The target was the CRISPR system Cms protein Csm2, from Eubacteriales.

Target sequence: MVLEKTNYVDKAEDVVSELVRDKEGKLLLTTTKIRSLLSMVSTIYNEVLHYPSDKLNEDIVERLKYLKMRFAYEAGREDNNKKEKKNGKKIENPIRNLIRVAEIFETIEWIGDDKQRCILFCKYMESIVAYHKFYGGKD

Starting binder sequence: MEEELTPEELEFFEELYDLLENGGSEEKFFKIFSRLMELLFGADEIDDEEEWELFMERYRMFREERERRRR

Here is the predicted structure of the unmutated complex.
């Protein structure tokens, strides 16, 4: 996904509006889970925000790879949740759903080593969490 | 907790490393980690953050061992 200063907030709201919900209309993705994922993003954001170059060093690029690992890890863990398996339905795993709807892996690839793109991604993720909280994700 | 990487962990981490270095689809990532979760015993009984930290410790061990072999 290509993010811009003028559109990342709107794209974040669209993502949350499309996330999978339970029978009662509540977002299936929990606040605890999304905050855990955002923690790594916030750490990256804090280092990148005032980074002295337009090109990020190898350590930061490596942390973006680790972020992809964390998302994939949590998706795999959620797939093996006994409660989710017993659901026996068309409801997508909420972590896989987030990754797909938000195009997280494609967007991380889009960053490369570009500082401004990384900043936009971090802000986009923060906006997703803010909208998730606004629309009343599960605890 | 074992100090050494098991043969299963080595195979898994080699596939993961290749995927991270060369890129790949979301589905490849999902398949790898779903297979990992099939191998984990009692995984849902540990706090998510603690489990992630243990996983990362094992991955870092893999990276260090891999770099030693390249010499």
């Amino acid at each position: 996904m290509v993010l811009e200063k003028t559109n990342y907030v709107d794209k974040a709201e669209d993502v949350v509006s499309e996330l999978v919900r339970d029978k009662e209309g509540k977002l299936l993705l929990t606040t605890t889970k999304i905050r855990s994922l955002l923690s790594m993003v916030s750490t990256i954001y804090n280092e990148v925000l005032h980074y002295p170059s337009d090109k990020l060093n190898e350590d930061i690029v490596e942390r973006l790879k680790y972020l992809k690992m964390r998302f994939a890890y949590e998706a795999g863990r959620e797939d093996n949740n006994k409660k989710e398996k017993k659901n026996g339905k068309k409801i997508e795993n909420p972590i896989r759903n987030l990754i797909r709807v938000a195009e997280i892996f494609e967007t991380i690839e889009w960053i490369g080593d570009d500082k401004q793109r990384c900043i936009l991604f971090c802000k986009y993720m923060e906006s997703i969490v803010a909208y998730h909280k606004f629309y009343g994700g599960k605890d | 907790m074992e100090e050494e990487l098991t043969p299963e962990e080595l195979e898994f981490f080699e596939e993961l490393y290749d995927l991270l270095e060369n890129g790949g689809s979301e589905e490849k990532f999902f398949k790898i980690f779903s297979r990992l979760m099939e191998l984990l015993f009692g995984a849902d009984e540990i706090d998510d953050e603690e489990e992630w930290e243990l996983f990362m410790e094992r991955y870092r061990m893999f990276r260090e061992e891999r770099e030693r072999r390249r010499r």

Every structure and every change in binding I describe was computed, and none was measured.

## Mutant 1

We began with Leu16Phe + Glu26Arg + Glu51Arg. Binder Leu16 rested on target Met69, Glu26 lay against target Ile99 and Phe105 near Glu106, and Glu51 held target Tyr73 and Arg77. Placed in the starting design, our template, these edits shifted predicted binding unfavorably. No reliable complex emerged. Arg51 may have repelled its former salt-bridge partner, Arg77, though no edit was isolated.

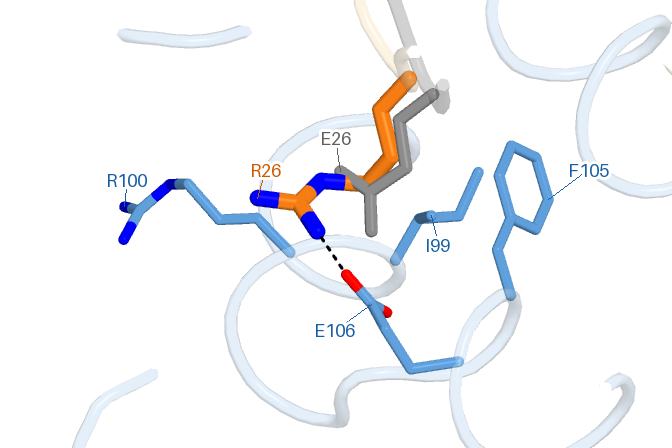
Glu26Arg near target Ile99, Arg100, Phe105 and Glu106, with the old side chain gray, the new one orange and target residues blue. Only one of the repeated predictions is pictured each time, with dashes for its possible hydrogen bonds; a bond that most other predictions lack is treated as absent in the text.

## Mutant 2

Next came Phe29Glu + Phe30Gln, on the binder's second helix. Phe29 covered target Lys68, Ala72 and Phe105, and Phe30 covered Ala75, Arg96 and Ile99. My guess, from the modelling, was that the pair greatly weakened binding. The binder could not be placed with confidence, probably because polar side chains were poor substitutes for rings on this largely hydrophobic patch.

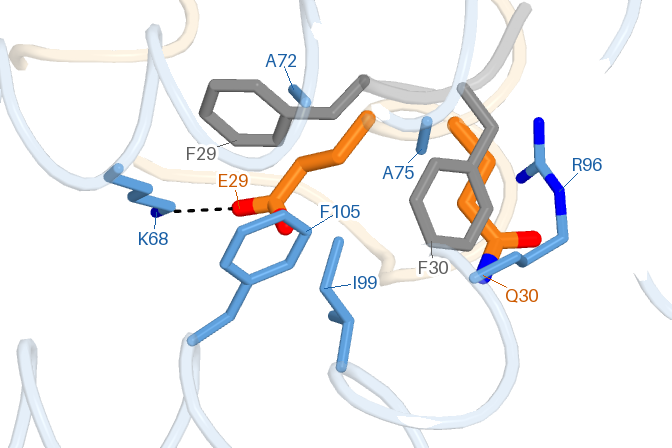
Phe29Glu + Phe30Gln with target Lys68, Ala72, Ala75, Arg96, Ile99 and Phe105.

## Mutant 3

Met37Ile changed a second-helix residue lying on target Tyr73 and Arg77. If this edit was made, the prediction said, the binder would bind better. Ile37 kept both contacts and added target Gly76, while binder Ser34 gained a hydrogen bond to target Asn80. A compact, branched side chain may have fitted the shallow surface over the glycine. This became the template.

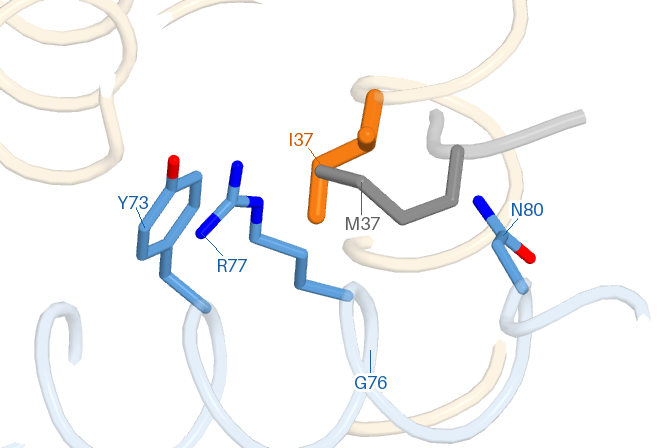
Met37Ile with target Tyr73, Gly76, Arg77 and Asn80.

## Mutant 4

Phe29Asp + Phe33Tyr + Ile37Tyr ran along the same helix. Phe29 met target Lys68 and Phe105, Phe33 met Met69, Ala72 and Tyr73, and Ile37 met Tyr73, Gly76 and Arg77. The computed consequence for complex formation was a large loss. No trustworthy pose was found. A charge at 29 or crowding by either tyrosine could have been responsible.

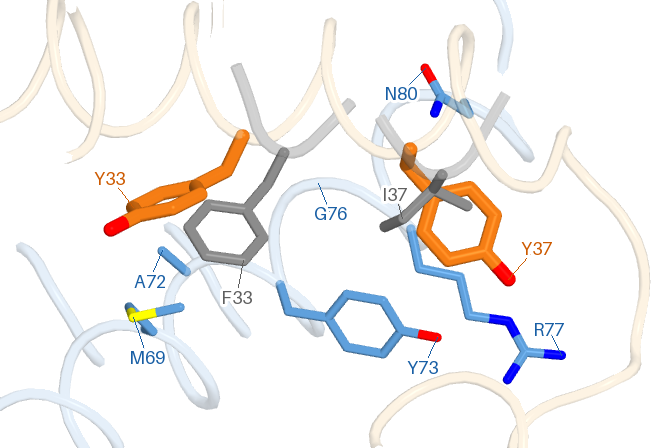
Phe33Tyr and Ile37Tyr with target Met69, Ala72, Tyr73, Gly76 and Arg77.

## Mutant 5

Then we had Phe33Met + Asp48Glu. Binder Phe33 sat on target Met69, Ala72 and Tyr73, while Asp48 formed salt bridges with target Lys33, Arg70 and Arg77. The likely effect, by prediction, was much stronger binding. Met33 kept Ala72 and Tyr73, and Glu48 bridged only to target Lys33 while leaning on Glu74 and Arg77. Fewer salt bridges hardly explained the gain. Perhaps flexible methionine and longer glutamate seated the binder better. Both entered the template.

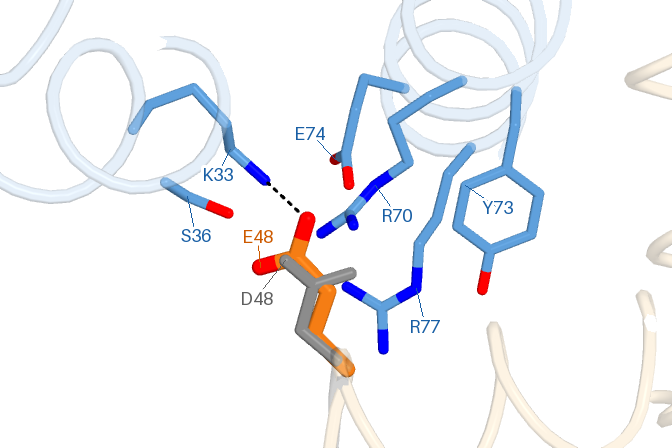
Asp48Glu with target Lys33, Arg70, Tyr73, Glu74 and Arg77.

## Mutant 6

Glu26Ala replaced an acid that touched target Phe105 and sat near the like-charged Glu106. In the template, it left predicted binding about where it was. Ala26 still reached Phe105, so the neighboring charges had apparently cost little. The template kept glutamate.

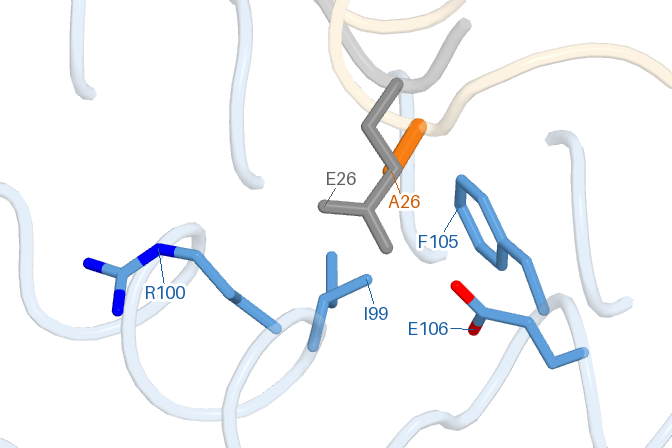
Glu26Ala with target Ile99, Arg100, Phe105 and Glu106.

## Mutant 7

Phe29Tyr added a hydroxyl to the ring lying on target Lys68, Ala72 and Phe105. My model-based guess was that it strengthened binding. Tyr29 stayed on Ala72 and Phe105 and formed hydrogen bonds with target Lys68 and Glu109. Tyrosine seemed to suit a hydrophobic patch with a charged rim, and it joined the template.

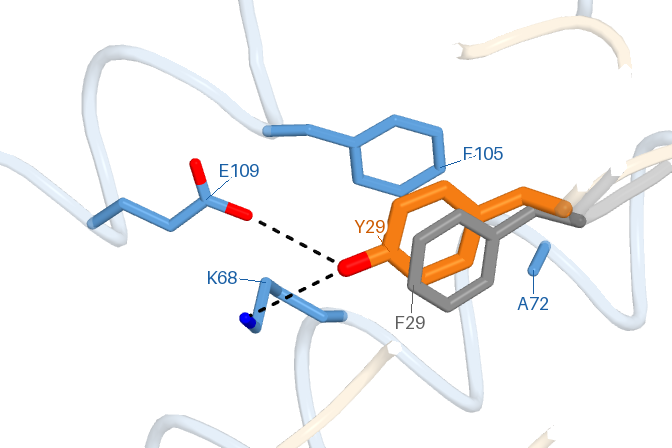
Phe29Tyr with target Lys68, Ala72, Phe105 and Glu109.

## Mutant 8

Leu40Ile altered a second-helix residue with no lasting target contact. With this edit, the binder was expected to bind worse. Ile40 made no steady contact either. Binder Tyr29 lost its hydrogen bond to target Glu109, while Glu48 gained a salt bridge to target Arg77. The effect was presumably indirect, and the template stood.

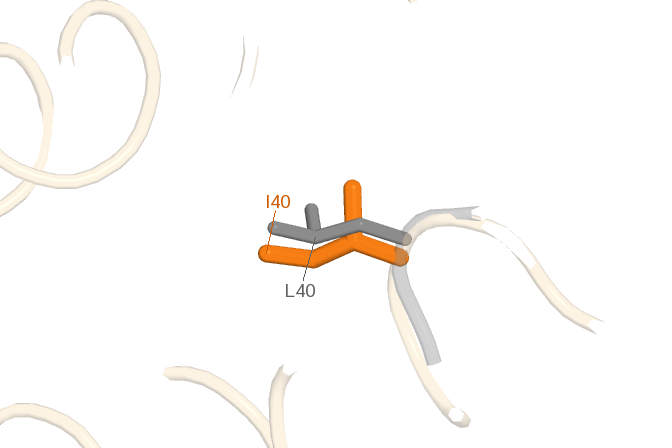
Leu40Ile, with no target residue near enough to draw.

## Mutant 9

Now consider Ser25Pro + Glu26Thr + Phe55Leu. Loop residue Ser25 had no steady partner, Glu26 lay on target Ile99, Arg100 and Phe105 near Glu106, and third-helix Phe55 touched target Met69. For complex formation, the prediction was a gain. Thr26 kept Phe105 and hydrogen-bonded to Glu106, and Leu55 reached both Met69 and Tyr73. Pro25 stayed off the target but may have stiffened the loop. I could not divide the credit, and all three entered the template.

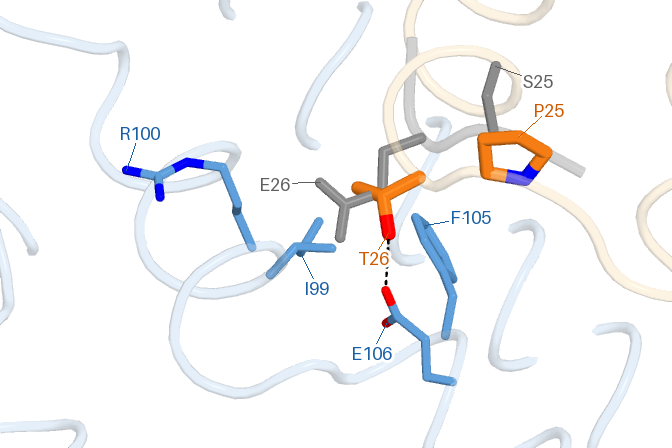
Ser25Pro and Glu26Thr with target Ile99, Arg100, Phe105 and Glu106.

## Mutant 10

Glu38Gln neutralized a residue that only grazed target Asn80. The predicted effect was binding neither noticeably stronger nor weaker. Gln38 grazed Asn80 too, suggesting that charge mattered little at this edge. The edit was not retained.

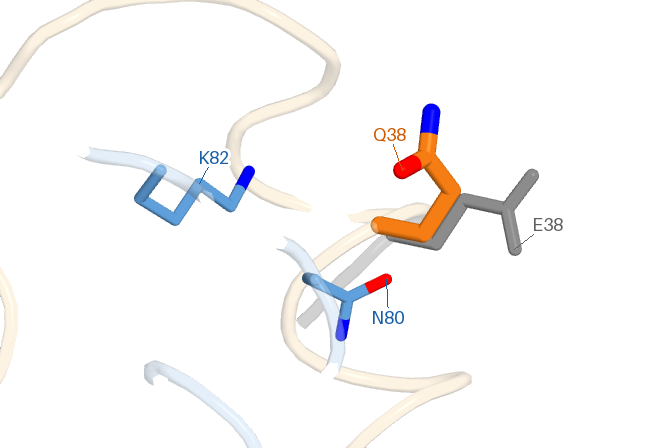
Glu38Gln with target Asn80 and Lys82.

## Mutant 11

In Thr26Asp + Glu48Ser + Met56Trp, the outgoing Thr26 touched target Phe105 and Glu106, Glu48 bridged to target Lys33 and Arg70, and Met56 lay on Tyr66 and Met69. Put into the template, the trio shifted modelled binding very unfavorably. The pose moved, Asp26 and Ser48 had no steady partners, and Trp56 spread onto target Glu62 and Lys65. Lost polar anchors or the added bulk could each have displaced the binder.

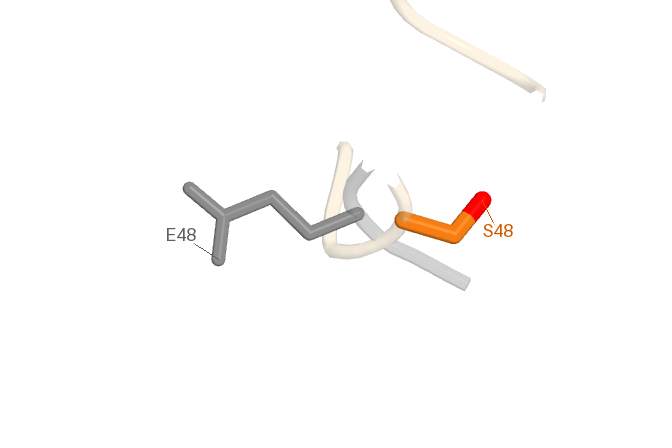
Glu48Ser, with the old binder overlaid on the new pose and no target residue near enough to draw.

## Mutant 12

Arg63Leu changed the third-helix residue that formed a salt bridge with target Glu62. My guess from the calculation was that binding stayed essentially unchanged. Leu63 gave up the bridge and merely brushed target Tyr66, so that peripheral ion pair was probably worth little. The template kept arginine.

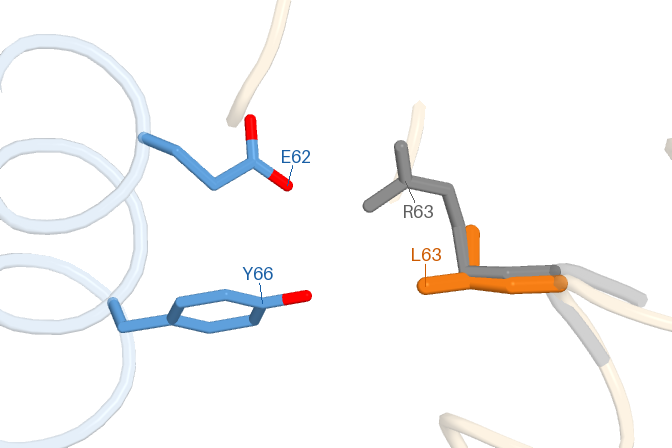
Arg63Leu with target Glu62 and Tyr66.

## Mutant 13

Glu51Asp + Arg63Lys preserved both charges. Glu51 hydrogen-bonded to target Tyr73 and bridged to Arg77, while Arg63 paired with target Glu62. If both edits were made, the binder would bind far worse, according to the model. Lys63 kept its bridge and added a hydrogen bond to Tyr66, but Asp51 scarcely reached either partner. Since position 63 had tolerated leucine, I suspected the shortened acid.

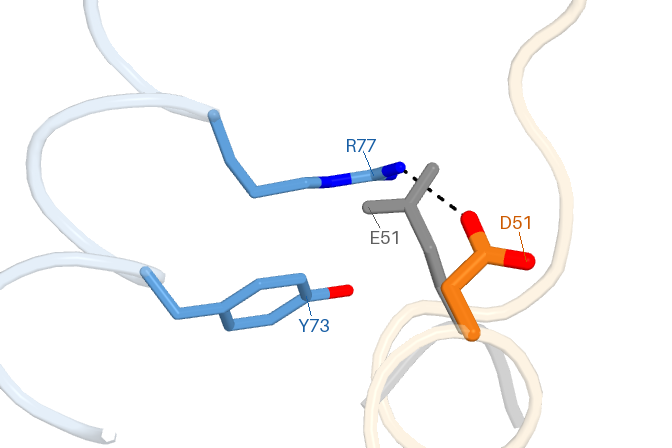
Glu51Asp with target Tyr73 and Arg77.

## Mutant 14

Leu16His + Phe30Tyr + Met33Lys involved three hydrophobic contacts. Leu16 met target Met69, Phe30 met Ala75, Arg96, Ile99 and Phe105, and Met33 met Ala72 and Tyr73. The modelled consequence for complex formation was a heavy loss. No dependable pose remained. Burying polar groups, especially the lysine's charge, was a plausible cause.

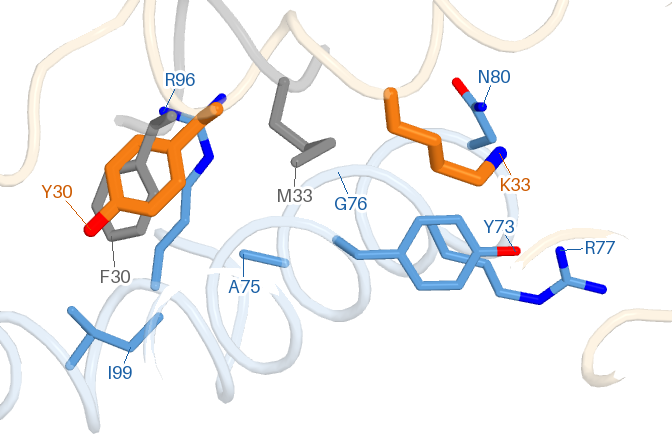
Phe30Tyr and Met33Lys with target Tyr73, Ala75, Gly76, Arg96 and Ile99.

## Mutant 15

Trp52Tyr exchanged the third-helix ring resting on target Met69, Arg70 and Tyr73. The expected effect was binding of about the same strength. Tyr52 lost Met69 but held the other two, so a smaller aromatic ring apparently sufficed. Tryptophan stayed in the template.

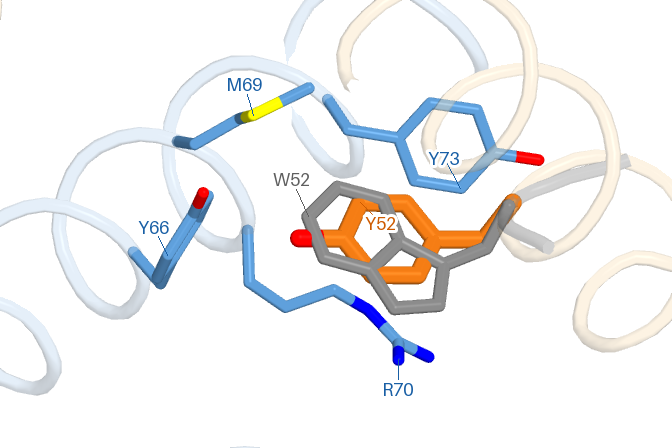
Trp52Tyr with target Tyr66, Met69, Arg70 and Tyr73.

## Mutant 16

We turned to Tyr29Glu + Ala43Asp + Glu48Pro. Tyr29 engaged target Lys68, Ala72, Phe105 and Glu109, loop residue Ala43 had no steady partner, and Glu48 bridged to target Lys33 and Arg70. In the template, these edits moved predicted binding sharply in the unfavorable direction. Glu29 paired with Lys68 but lost Ala72 and Glu109, Pro48 lost both bridges, and Asp43 stayed off the target. The new ion pair probably could not repay those losses.

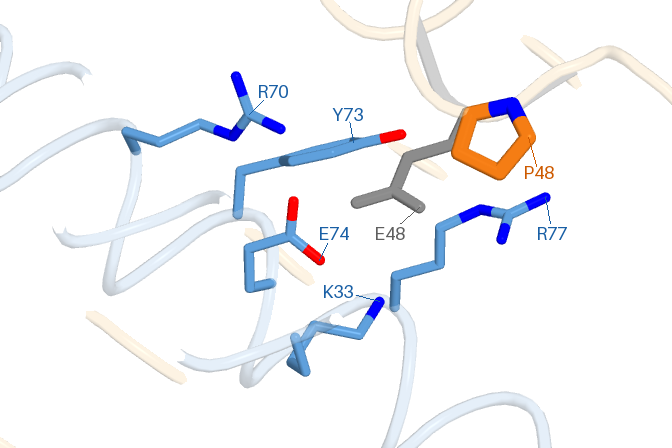
Glu48Pro with target Lys33, Arg70, Tyr73, Glu74 and Arg77.

## Mutant 17

Leu19Met changed a first-helix residue in only glancing contact with target Lys68 and Glu109. I guessed, on the computed evidence, that it left binding much the same. Met19 was equally marginal, which probably explained the indifference. The template was unchanged.

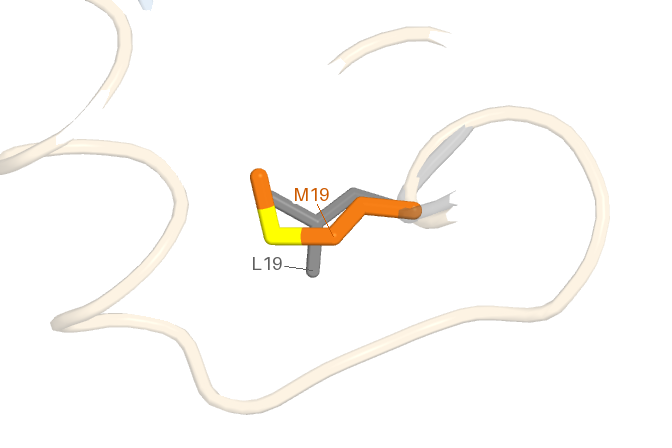
Leu19Met, with no target residue near enough to draw.

## Mutant 18

Trp52Lys + Leu55Tyr replaced two residues that shared target Met69 and Tyr73, with Trp52 also touching Arg70. With both made, the binder was predicted to bind much worse. The model found no convincing placement. Lys52 may have lost ring packing and repelled Arg70, or Tyr55 may have fitted poorly.

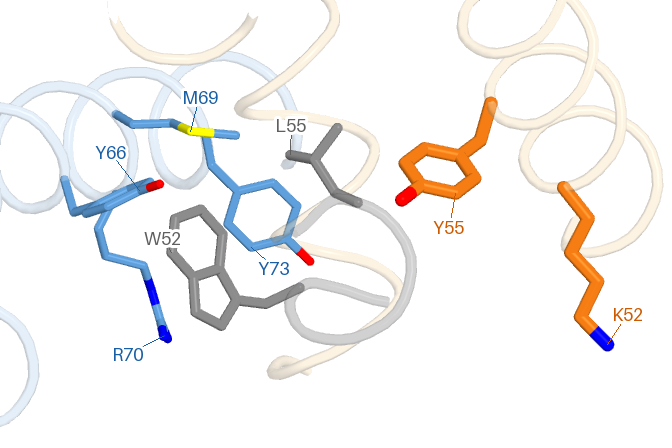
Trp52Lys + Leu55Tyr, overlaid on the earlier design's pose, with target Tyr66, Met69, Arg70 and Tyr73.

## Mutant 19

Thr26Gln + Ser34Thr + Glu51Asp changed three hydrogen-bonding residues. Thr26 bonded to target Glu106, Ser34 to Asn80, and Glu51 to Tyr73, alongside its bridge to Arg77. The predicted consequence for the complex was a large loss. Gln26 kept threonine's contacts, but Thr34 and Asp51 had no steady partners. Aspartate again looked too short, though the lost Asn80 bond may also have counted.

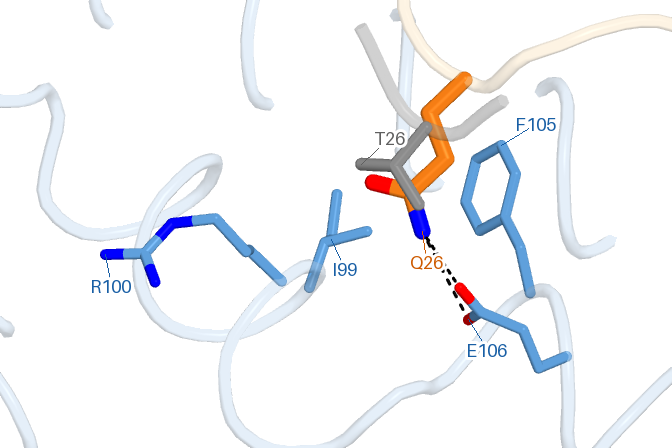
Thr26Gln with target Ile99, Arg100, Phe105 and Glu106.

## The design and its target

The best design overall was mutant 9, carrying Ser25Pro + Glu26Thr + Phe29Tyr + Phe33Met + Met37Ile + Asp48Glu + Phe55Leu. It had a confidently modelled interface and was predicted to bind far better than the starting binder.

Final binder sequence: MEEELTPEELEFFEELYDLLENGGPTEKYFKIMSRLIELLFGADEIDEEEEWELLMERYRMFREERERRRR

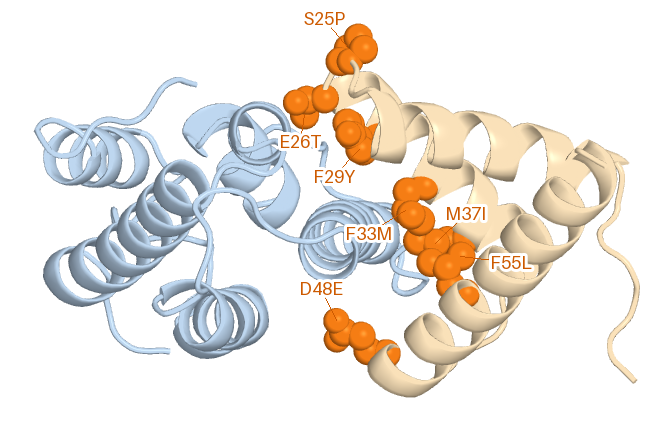
The whole final complex, with the target pale blue, the binder pale orange and side chains that differ from the start as orange spheres.

So what did this target want? The predictions favored hydrophobic cover over its Met69, Ala72 and Tyr73, supplied by binder Leu16, Leu20, Met33, Leu55, Met56, Tyr59 and an aromatic ring at 52. They favored isoleucine at 37, over target Gly76, and tyrosine at 29, reaching from target Phe105 to Lys68 and Glu109. Binder Phe30 covered target Ala75 and Ile99.

Around that core, the favored design had glutamates at 48 and 51 facing the target's basic Lys33, Arg70 and Arg77, and small hydrogen-bonding residues at 26 and 34. Binder positions 19, 38 and 63 tolerated the edits tried.

The predictions argued against isoleucine at 40 and, from combined edits only, against acids at 29, polar replacements at 30, lysine at 33 or 52, serine or proline at 48, and shortening or reversing the charged side chain at 51.